# Sequence edits in a minibinder against ferric uptake regulation protein

The target is ferric uptake regulation protein from unclassified Hyphomicrobiales.

Target sequence: MTPEKRSSALKKKAAASLLGRAERLCRDNNLRFTPMRRRVLQELATSAEPLTAYDLADRVRDEKRVAPVTVYRALEFLLEAKLIHRIVIRNAYTPCDHAPHHDHTPVFLVCTQCGTVDEIPSENFEHDLSETIAEVGFQPKSRVFEIEGECAKCHAAR

Starting minibinder: MSKWEEDFKAFEEVFEALDEAIRTGDKKLINAYSKVYEELMKAGKEEEERGVDTMTEEELDANEQRFMDAVKAFQEQRAKDKAEKEAKQ

The two are predicted to dock like this:
């Protein structure tokens, strides 16, 4: 199995796990996991890159016409359920790799060469950040870090 | 640019306007643009909840028209607000 085929198999396994988590979350909370919500989450979970709302709408239209707002409704649901994150720098969306049990500060590394986005662990960084914020008395509602740069793969290819 | 891409950009403009109003704290604009946002979200409700596979072309056309009417009304109102502001300067 080549590295590319191994990586694709891991993506499919992670996507199935995320879809399973979404189904359980909806069932446990009496929420509808509509066909559009499922399709949008599936497209995000299987993509190598974050997708814009336009990318998603274009993909789901391959079978039937869809209004732009319908894709945004599905995205709003998935964001509220914390199944996906918005990458503000790219105005794009990516699946959430973490359980929703903790206040978690997503830290995204956004490669400007290939468009790959990776989420990195933040536990120790998050602790220090929380202490600093508390020292000034600020009450955060949400935190996300987006860091642009060059991934190891693209850097090595130079 | 395709009509589809233009429609998407027009819809995204509503988000940008609401976000800007929130950042500046303009309560009148926040209220107005939030209402437009809510009306647009209602327009997509049937497509999302039923699934487009269960809808006729006529139903899909009606939803698309409702969406574009709301966006057009928003754009017209925003253009009026901008023109009024410039006239006062």
């Amino acid at each position: 199995m080549t590295p590319e085929k191994r990586s694709s198999a891991l993506k499919k396994k992670a996507a199935a796990s995320l879809l399973g988590r979404a189904e359980r979350l909806c069932r446990d909370n009496n929420l509808r996991f509509t066909p559009m919500r499922r399709r949008v989450l599936q497209e995000l979970a299987t993509s190598a890159e974050p997708l814009t709302a336009y990318d998603l709408a274009d993909r789901v239209r391959d079978e039937k016409r869809v209004a732009p707002v319908t894709v945004y409704r599905a995205l709003e649901f998935l964001l509220e359920a914390k199944l996906i994150h918005r990458i503000v720098i790219r105005n794009a969306y990516t699946p959430c790799d973490h359980a929703p049990h903790h206040d978690h500060t997503p830290v995204f590394l956004v490669c400007t060469q290939c468009g790959t986005v990776d989420e990195i662990p933040s536990e120790n960084f998050e602790h220090d950040l929380s202490e600093t914020i508390a020292e000034v008395g600020f009450q955060p509602k949400s935190r996300v870090f987006e860091i642009e740069g060059e991934c190891a793969k693209c850097h090595a290819a130079r | 640019m395709s009509k589809w891409e233009e429609d998407f950009k027009a819809f995204e403009e509503v988000f940008e306007a609401l976000d800007e109003a929130i950042r500046t704290g303009d309560k009148k604009l926040i209220n107005a643009y939030s209402k437009v946002y809510e009306e647009l979200m209602k327009a997509g409700k049937e497509e999302e909840e039923r699934g487009v596979d269960t809808m006729t072309e006529e139903e899909l056309d009606a939803n698309e028209q409702r969406f574009m009417d709301a966006v057009k009304a928003f754009q017209e109102q925003r253009a009026k607000d901008k023109a009024e502001k410039e006239a006062k300067q």

All structures and binding outcomes described here come from computational prediction, not from measurement.

## p.Glu48Ala/p.Val52Asp

The predicted effect of p.Glu48Ala/p.Val52Asp is weaker binding than that of the starting design, the first incumbent. In the binder's loop, Glu48 forms salt bridges with target Arg37 and Arg73, while Val52 rests against target Lys64 and Val66. Alanine cannot pair with arginine, and aspartate puts a charge in place of a nonpolar contact. Either could matter, but the mutant cannot be placed reliably on the target.

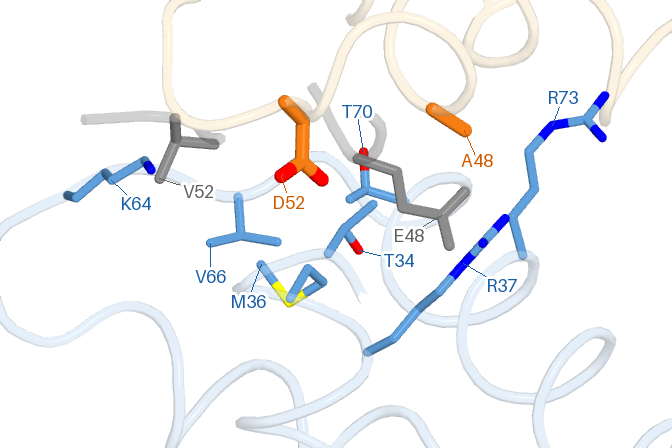
Binder edits p.Glu48Ala/p.Val52Asp, with old side chains in gray, new ones in orange, and target residues including Arg37, Lys64, Val66 and Arg73 in blue. The close-ups each come from a single predicted structure, whose polar contacts are dashed; the text follows the consensus of the predictions, so the two can differ.

## p.Glu5Leu/p.Gly44Gln

The p.Glu5Leu/p.Gly44Gln mutant is modelled as binding far less tightly than the incumbent. Binder Glu5, in helix 1, lies against target Tyr54, and binder Gly44, in helix 2, grazes target Val69, Thr70 and Arg73. A side chain at position 44 may crowd that surface, although no dependable complex emerges to show it.

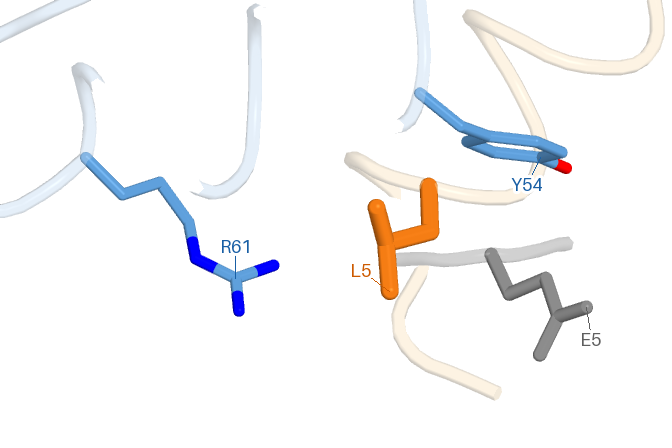
Binder edit p.Glu5Leu with target Tyr54 and Arg61.

## p.Trp4Arg/p.Leu40Met/p.Lys45Arg

With p.Trp4Arg/p.Leu40Met/p.Lys45Arg, affinity is expected to decrease sharply. Binder Trp4, in helix 1, covers a target patch that includes Tyr54, Ala57, Arg61 and Pro68. Binder Leu40 only brushes target Val69, and binder Lys45 leans on target Arg73. The mutant's placement is uncertain, but replacing an aromatic ring with a positive charge beside target Arg61 is chemically the most drastic of the edits.

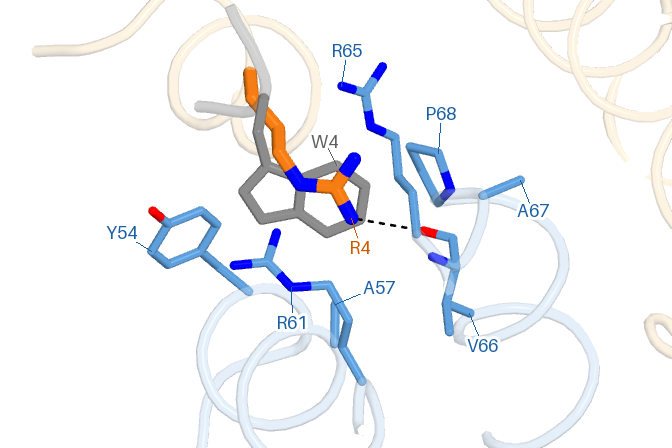
Binder edit p.Trp4Arg with target Tyr54, Ala57, Arg61 and Pro68.

## p.Trp4Glu/p.Gly44Trp

For the p.Trp4Glu/p.Gly44Trp mutant, predicted binding deteriorates greatly, and no trustworthy complex results. Glutamate removes the ring that covers target Tyr54 and Pro68, while tryptophan adds bulk where glycine approaches target Thr70. Lost packing and new crowding are both plausible causes.

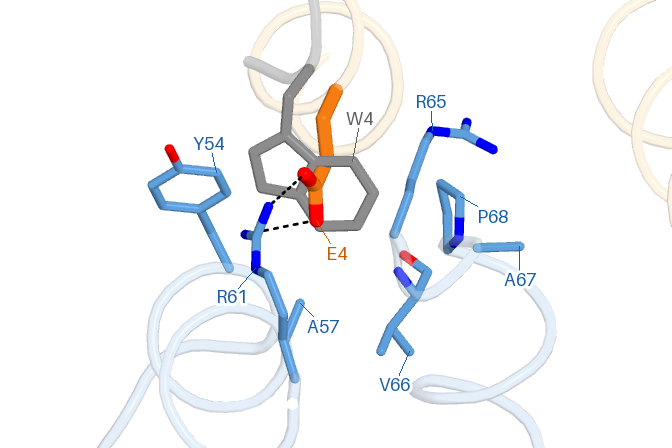
Binder edit p.Trp4Glu with target Tyr54, Arg61 and Pro68.

## p.Glu12Ile/p.Glu47Ala

All told, the p.Glu12Ile/p.Glu47Ala mutant is computed to bind more weakly. Binder Glu12, in helix 1, hydrogen-bonds to target Tyr72, and Glu47 in the binder's loop does so to target Thr70 and the Ala67 backbone. Neither new side chain can form such bonds, but with the edits combined and the complex unresolved, neither can be singled out.

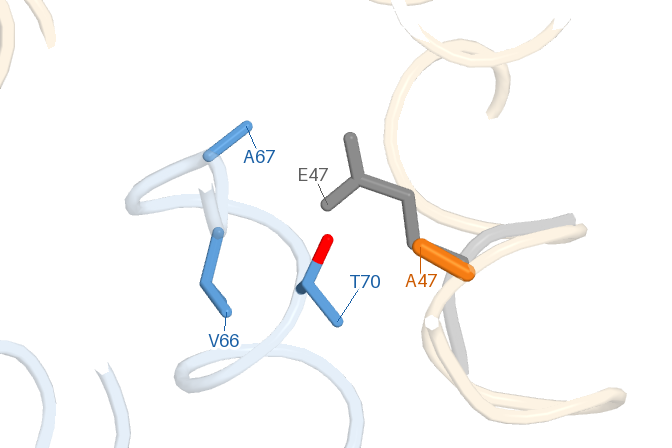
Binder edit p.Glu47Ala with target Val66, Ala67 and Thr70.

## p.Glu49Trp/p.Val52Gln/p.Met55Tyr

Against this target, p.Glu49Trp/p.Val52Gln/p.Met55Tyr is predicted to be a much worse binder than the incumbent. In the binder's loop, Glu49 forms salt bridges with target Arg32 and Arg73, Val52 contacts target Lys64 and Val66, and the Met55 backbone hydrogen-bonds to target Lys64. The new contacts are unknown, but losing an acid between arginines probably contributes.

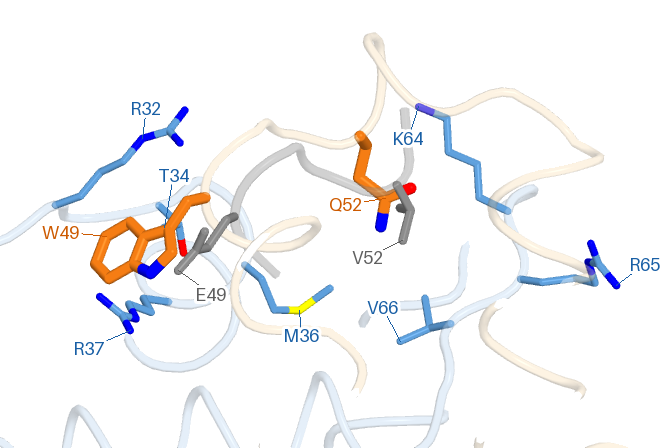
Binder edits p.Glu49Trp/p.Val52Gln with target Arg32, Arg37, Lys64 and Val66.

## p.Glu12Val/p.Glu48Arg/p.Asp61Thr

The expected effect of p.Glu12Val/p.Glu48Arg/p.Asp61Thr is that binding becomes much weaker. The binder gives up the acids that engage target Tyr72 (from Glu12), Arg37 and Arg73 (from Glu48), and Arg65 (from Asp61 in helix 3). The new Arg48 may also be repelled by the target's arginines, though the mutant's own position is unreliable.

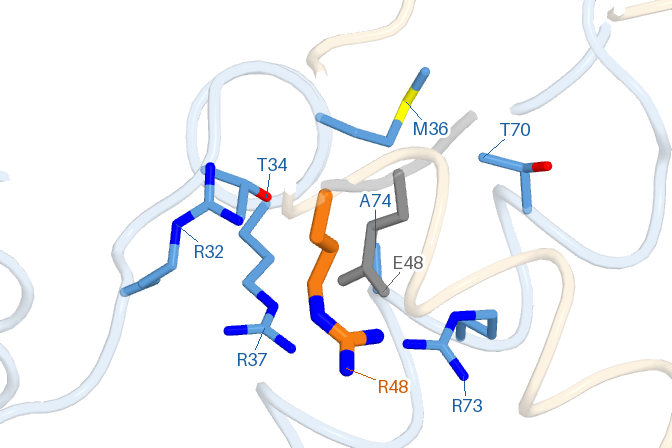
Binder edit p.Glu48Arg, laid onto the incumbent's pose, with target Met36, Arg37 and Arg73.

## p.Gly44Leu/p.Glu49Ile/p.Phe67Leu

The p.Gly44Leu/p.Glu49Ile/p.Phe67Leu mutant is predicted to bind far less tightly than the incumbent. It adds bulk near target Thr70, removes the acid paired with target Arg32 and Arg73, and shrinks the helix 3 side chain that meets target Pro68 and Val69. No credible arrangement is found, and any of these changes could contribute.

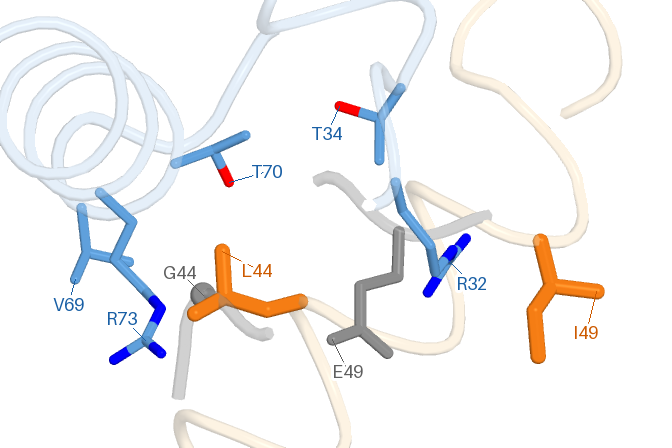
Binder edits p.Gly44Leu/p.Glu49Ile with target Arg32, Val69, Thr70 and Arg73.

## p.Trp4Arg/p.Lys45Glu

With p.Trp4Arg/p.Lys45Glu, affinity is expected to decrease. Binder Arg4 touches target Ala57, hydrogen-bonds to its backbone and forms a salt bridge with target Asp58. However, it loses tryptophan's packing against target Tyr54 and Pro68 and sits near the like charge of Arg61. Binder Glu45 contacts target Arg73, as lysine does. The new polar contacts appear not to repay the lost aromatic surface.

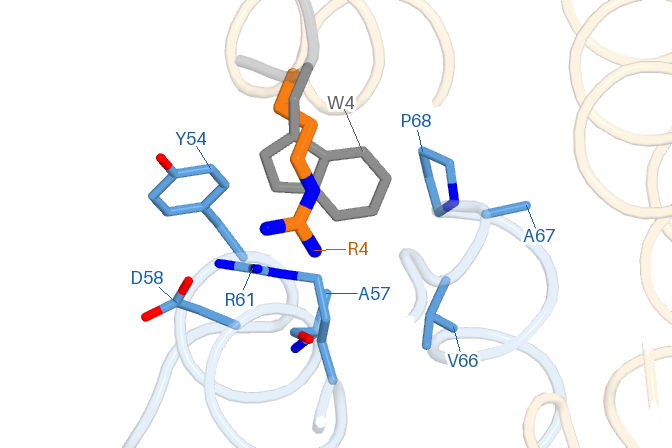
Binder edit p.Trp4Arg with target Tyr54, Ala57, Asp58 and Arg61.

## p.Phe15Glu/p.Glu49Gly

For the p.Phe15Glu/p.Glu49Gly mutant, modelled binding deteriorates severely. Binder Phe15, in helix 1, rests on target Tyr72, a contact for which glutamate is poorly suited. Glycine at binder position 49 cannot form the salt bridges to target Arg32 and Arg73 and may loosen the loop. Both explanations are inferences, since the complex is poorly defined.

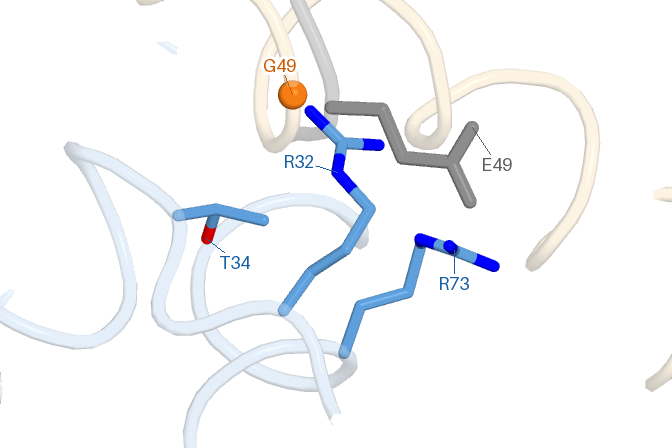
Binder edit p.Glu49Gly with target Arg32, Thr34 and Arg73.

## p.Phe11Leu/p.Leu60Ala

All told, the p.Phe11Leu/p.Leu60Ala mutant is predicted to bind more strongly, and it becomes the incumbent. In binder helix 1, Leu11 keeps phenylalanine's contacts with target Val69 and Tyr72 and adds Pro68. In helix 3, Ala60 touches target Arg65, whereas leucine touches Lys64.

Elsewhere, binder Asp7 reaches target Pro68, binder Glu48 reaches target Thr70, and binder Trp4 exchanges packing against target Val66 for a hydrogen bond to its backbone. Binder Met55 and Glu64 lose their bonds to target Lys64 and Arg65, respectively. The smaller Leu11 may let helix 1 seat better, but neither edit is tested alone.

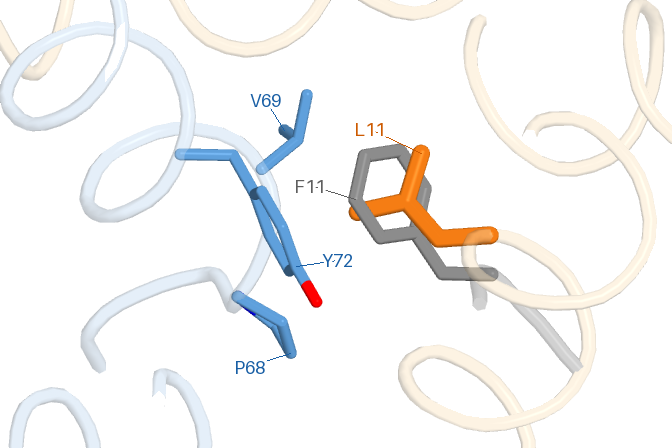
Binder edit p.Phe11Leu with target Pro68, Val69 and Tyr72.

## p.Trp4Phe/p.Phe8Ile/p.Glu57Lys

Against this target, p.Trp4Phe/p.Phe8Ile/p.Glu57Lys is computed to be a better binder than the incumbent, and all three edits are carried forward. Binder Phe4 retains the packing against target Tyr54, Ala57, Asp58, Arg61 and Pro68, without tryptophan's hydrogen bond. Binder Ile8 keeps target Tyr54 and Pro68 but releases Ala53 and Tyr72, while binder Glu12 now lies against that tyrosine.

In binder helix 3, Lys57 has no persistent contact to replace the salt bridge to target Arg65, and Ala60 also leaves that arginine. Smaller nonpolar side chains may fit helix 1 more comfortably to the target, but the contacts, mostly losses, do not explain the gain.

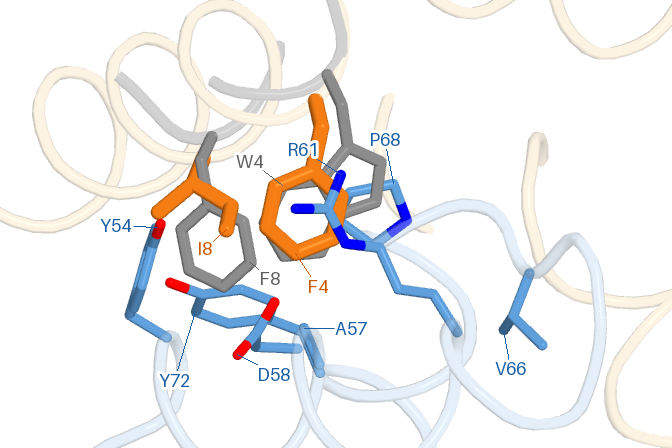
Binder edits p.Trp4Phe/p.Phe8Ile with target Tyr54, Arg61, Pro68 and Tyr72.

## p.Glu5Val/p.Lys42Asp/p.Gly44Leu

The predicted effect of p.Glu5Val/p.Lys42Asp/p.Gly44Leu is that binding becomes far weaker. In the incumbent, Glu5 contacts target Tyr54, Lys42 skims target Arg73, and Gly44 sits just off target Val69, Thr70 and Arg73. The mutant has no well-defined placement. Every replacement of Gly44 so far accompanies a large predicted loss, suggesting a lack of room, although each comes with other edits.

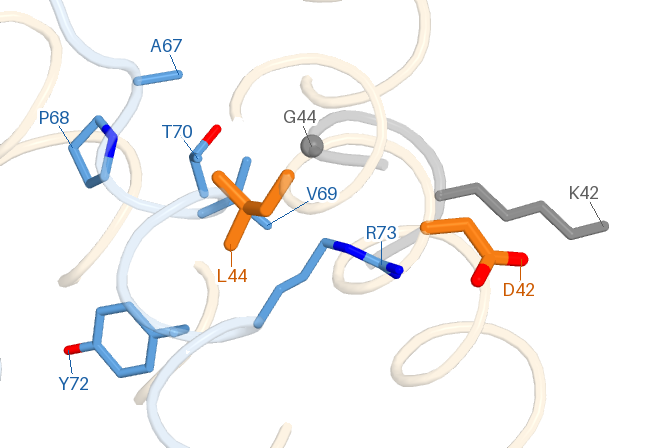
Binder edits p.Lys42Asp/p.Gly44Leu, laid onto the incumbent's pose, with target Val69, Thr70 and Arg73.

## p.Leu40Met

The p.Leu40Met mutant is modelled as binding about as tightly as the incumbent, and the edit is not retained. Leucine and methionine, both nonpolar and similar in size, make only glancing contact with target Val69 from helix 2. This suggests that the earlier loss with p.Trp4Arg/p.Leu40Met/p.Lys45Arg stems from the other edits.

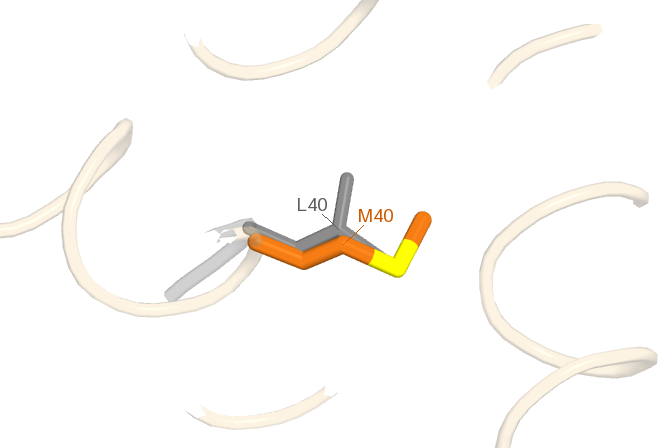
Binder edit p.Leu40Met, with no target residue near enough to be drawn.

## p.Ile8Pro

With p.Ile8Pro, affinity is expected to fall steeply. Binder Ile8 sits against target Tyr54 and Pro68. Proline lacks the backbone amide hydrogen that a helix needs, so it probably distorts helix 1 as well as altering that packing. No reliable complex is available to confirm this.

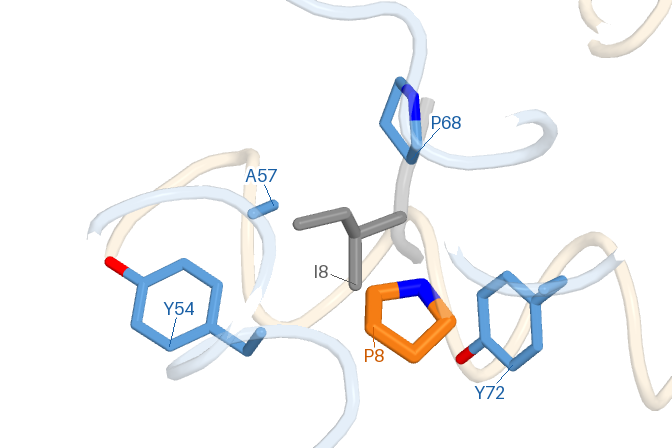
Binder edit p.Ile8Pro with target Tyr54, Ala57, Pro68 and Tyr72.

## p.Phe4Tyr/p.Asp7Arg/p.Val52Ile

For the p.Phe4Tyr/p.Asp7Arg/p.Val52Ile mutant, computed binding deteriorates greatly. Binder Phe4 occupies the patch around target Ala57 and Arg61, binder Asp7 touches target Pro68, and binder Val52 touches target Val66. The added hydroxyl may lack a partner, or the long, positive arginine may fit poorly. With the bound arrangement uncertain, the cause remains open.

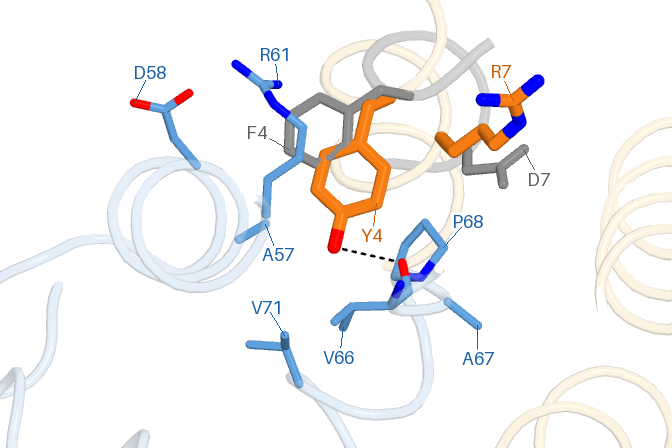
Binder edits p.Phe4Tyr/p.Asp7Arg with target Ala57, Asp58, Arg61 and Pro68.

## p.Glu47Pro

All told, the p.Glu47Pro mutant is predicted to bind more strongly, and it replaces the incumbent. Binder Pro47 gives up glutamate's hydrogen bonds to target Ala67 and Thr70 and makes no lasting target contact itself. Instead, the binder's Gly44 backbone bonds to target Thr70, and binder Glu46 gains packing and a hydrogen bond with target Thr34. Binder Glu48 lets go of target Met36 and Arg37. Because proline restricts the backbone, it plausibly favors a loop shape that presents its neighbours better.

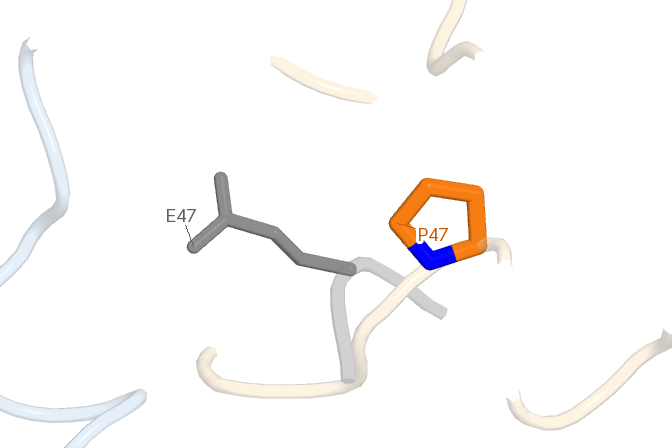
Binder edit p.Glu47Pro, with the old binder laid onto the new pose and no target residue near enough to be drawn.

## The final design

The best design overall carries p.Trp4Phe/p.Phe8Ile/p.Phe11Leu/p.Glu47Pro/p.Glu57Lys/p.Leu60Ala. It is predicted to bind far better than the starting design, and its interface is modelled with confidence.

Final sequence: MSKFEEDIKALEEVFEALDEAIRTGDKKLINAYSKVYEELMKAGKEPEERGVDTMTKEEADANEQRFMDAVKAFQEQRAKDKAEKEAKQ

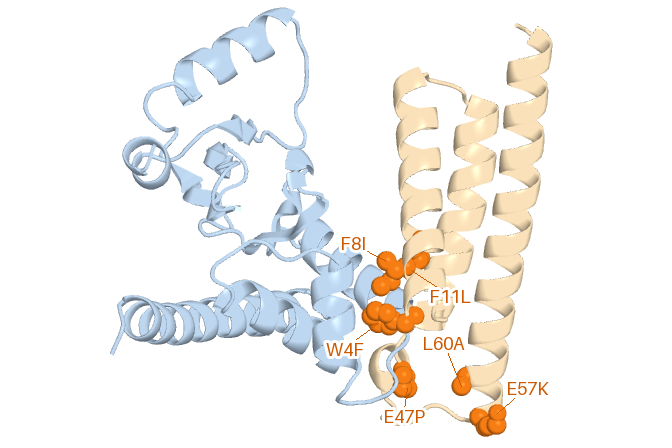
The whole final complex, with the target in pale blue, the binder in pale orange, and side chains that differ from the start as orange spheres.

## What this target wants from a binder

The predictions favor an intact helix 1 that lays moderately sized nonpolar side chains across target Tyr54, Pro68, Val69 and Tyr72. Binder Phe4, Ile8, Leu11 and Phe15 supply this face, supported by Met41 and Phe67 from the other helices. Beside it, binder Asp7 touches target Pro68, and binder Glu12 hydrogen-bonds to target Tyr72 and Asn91.

They also favor glycine at binder position 44, whose backbone bonds to target Thr70, followed by an acidic loop with proline at 47. From that loop, Glu46 and Glu48 engage the region around target Thr34, and Glu49 pairs with target Arg37 and Arg73. The starting salt bridges from helix 3 to target Arg65 appear dispensable.

The clearest thing to avoid is proline at binder position 8. The predictions also disfavor mutants with a charge at 4 or 15, a side chain at 44, or no acid at 12, 48 or 49, though these lessons rest on combined edits and are less certain.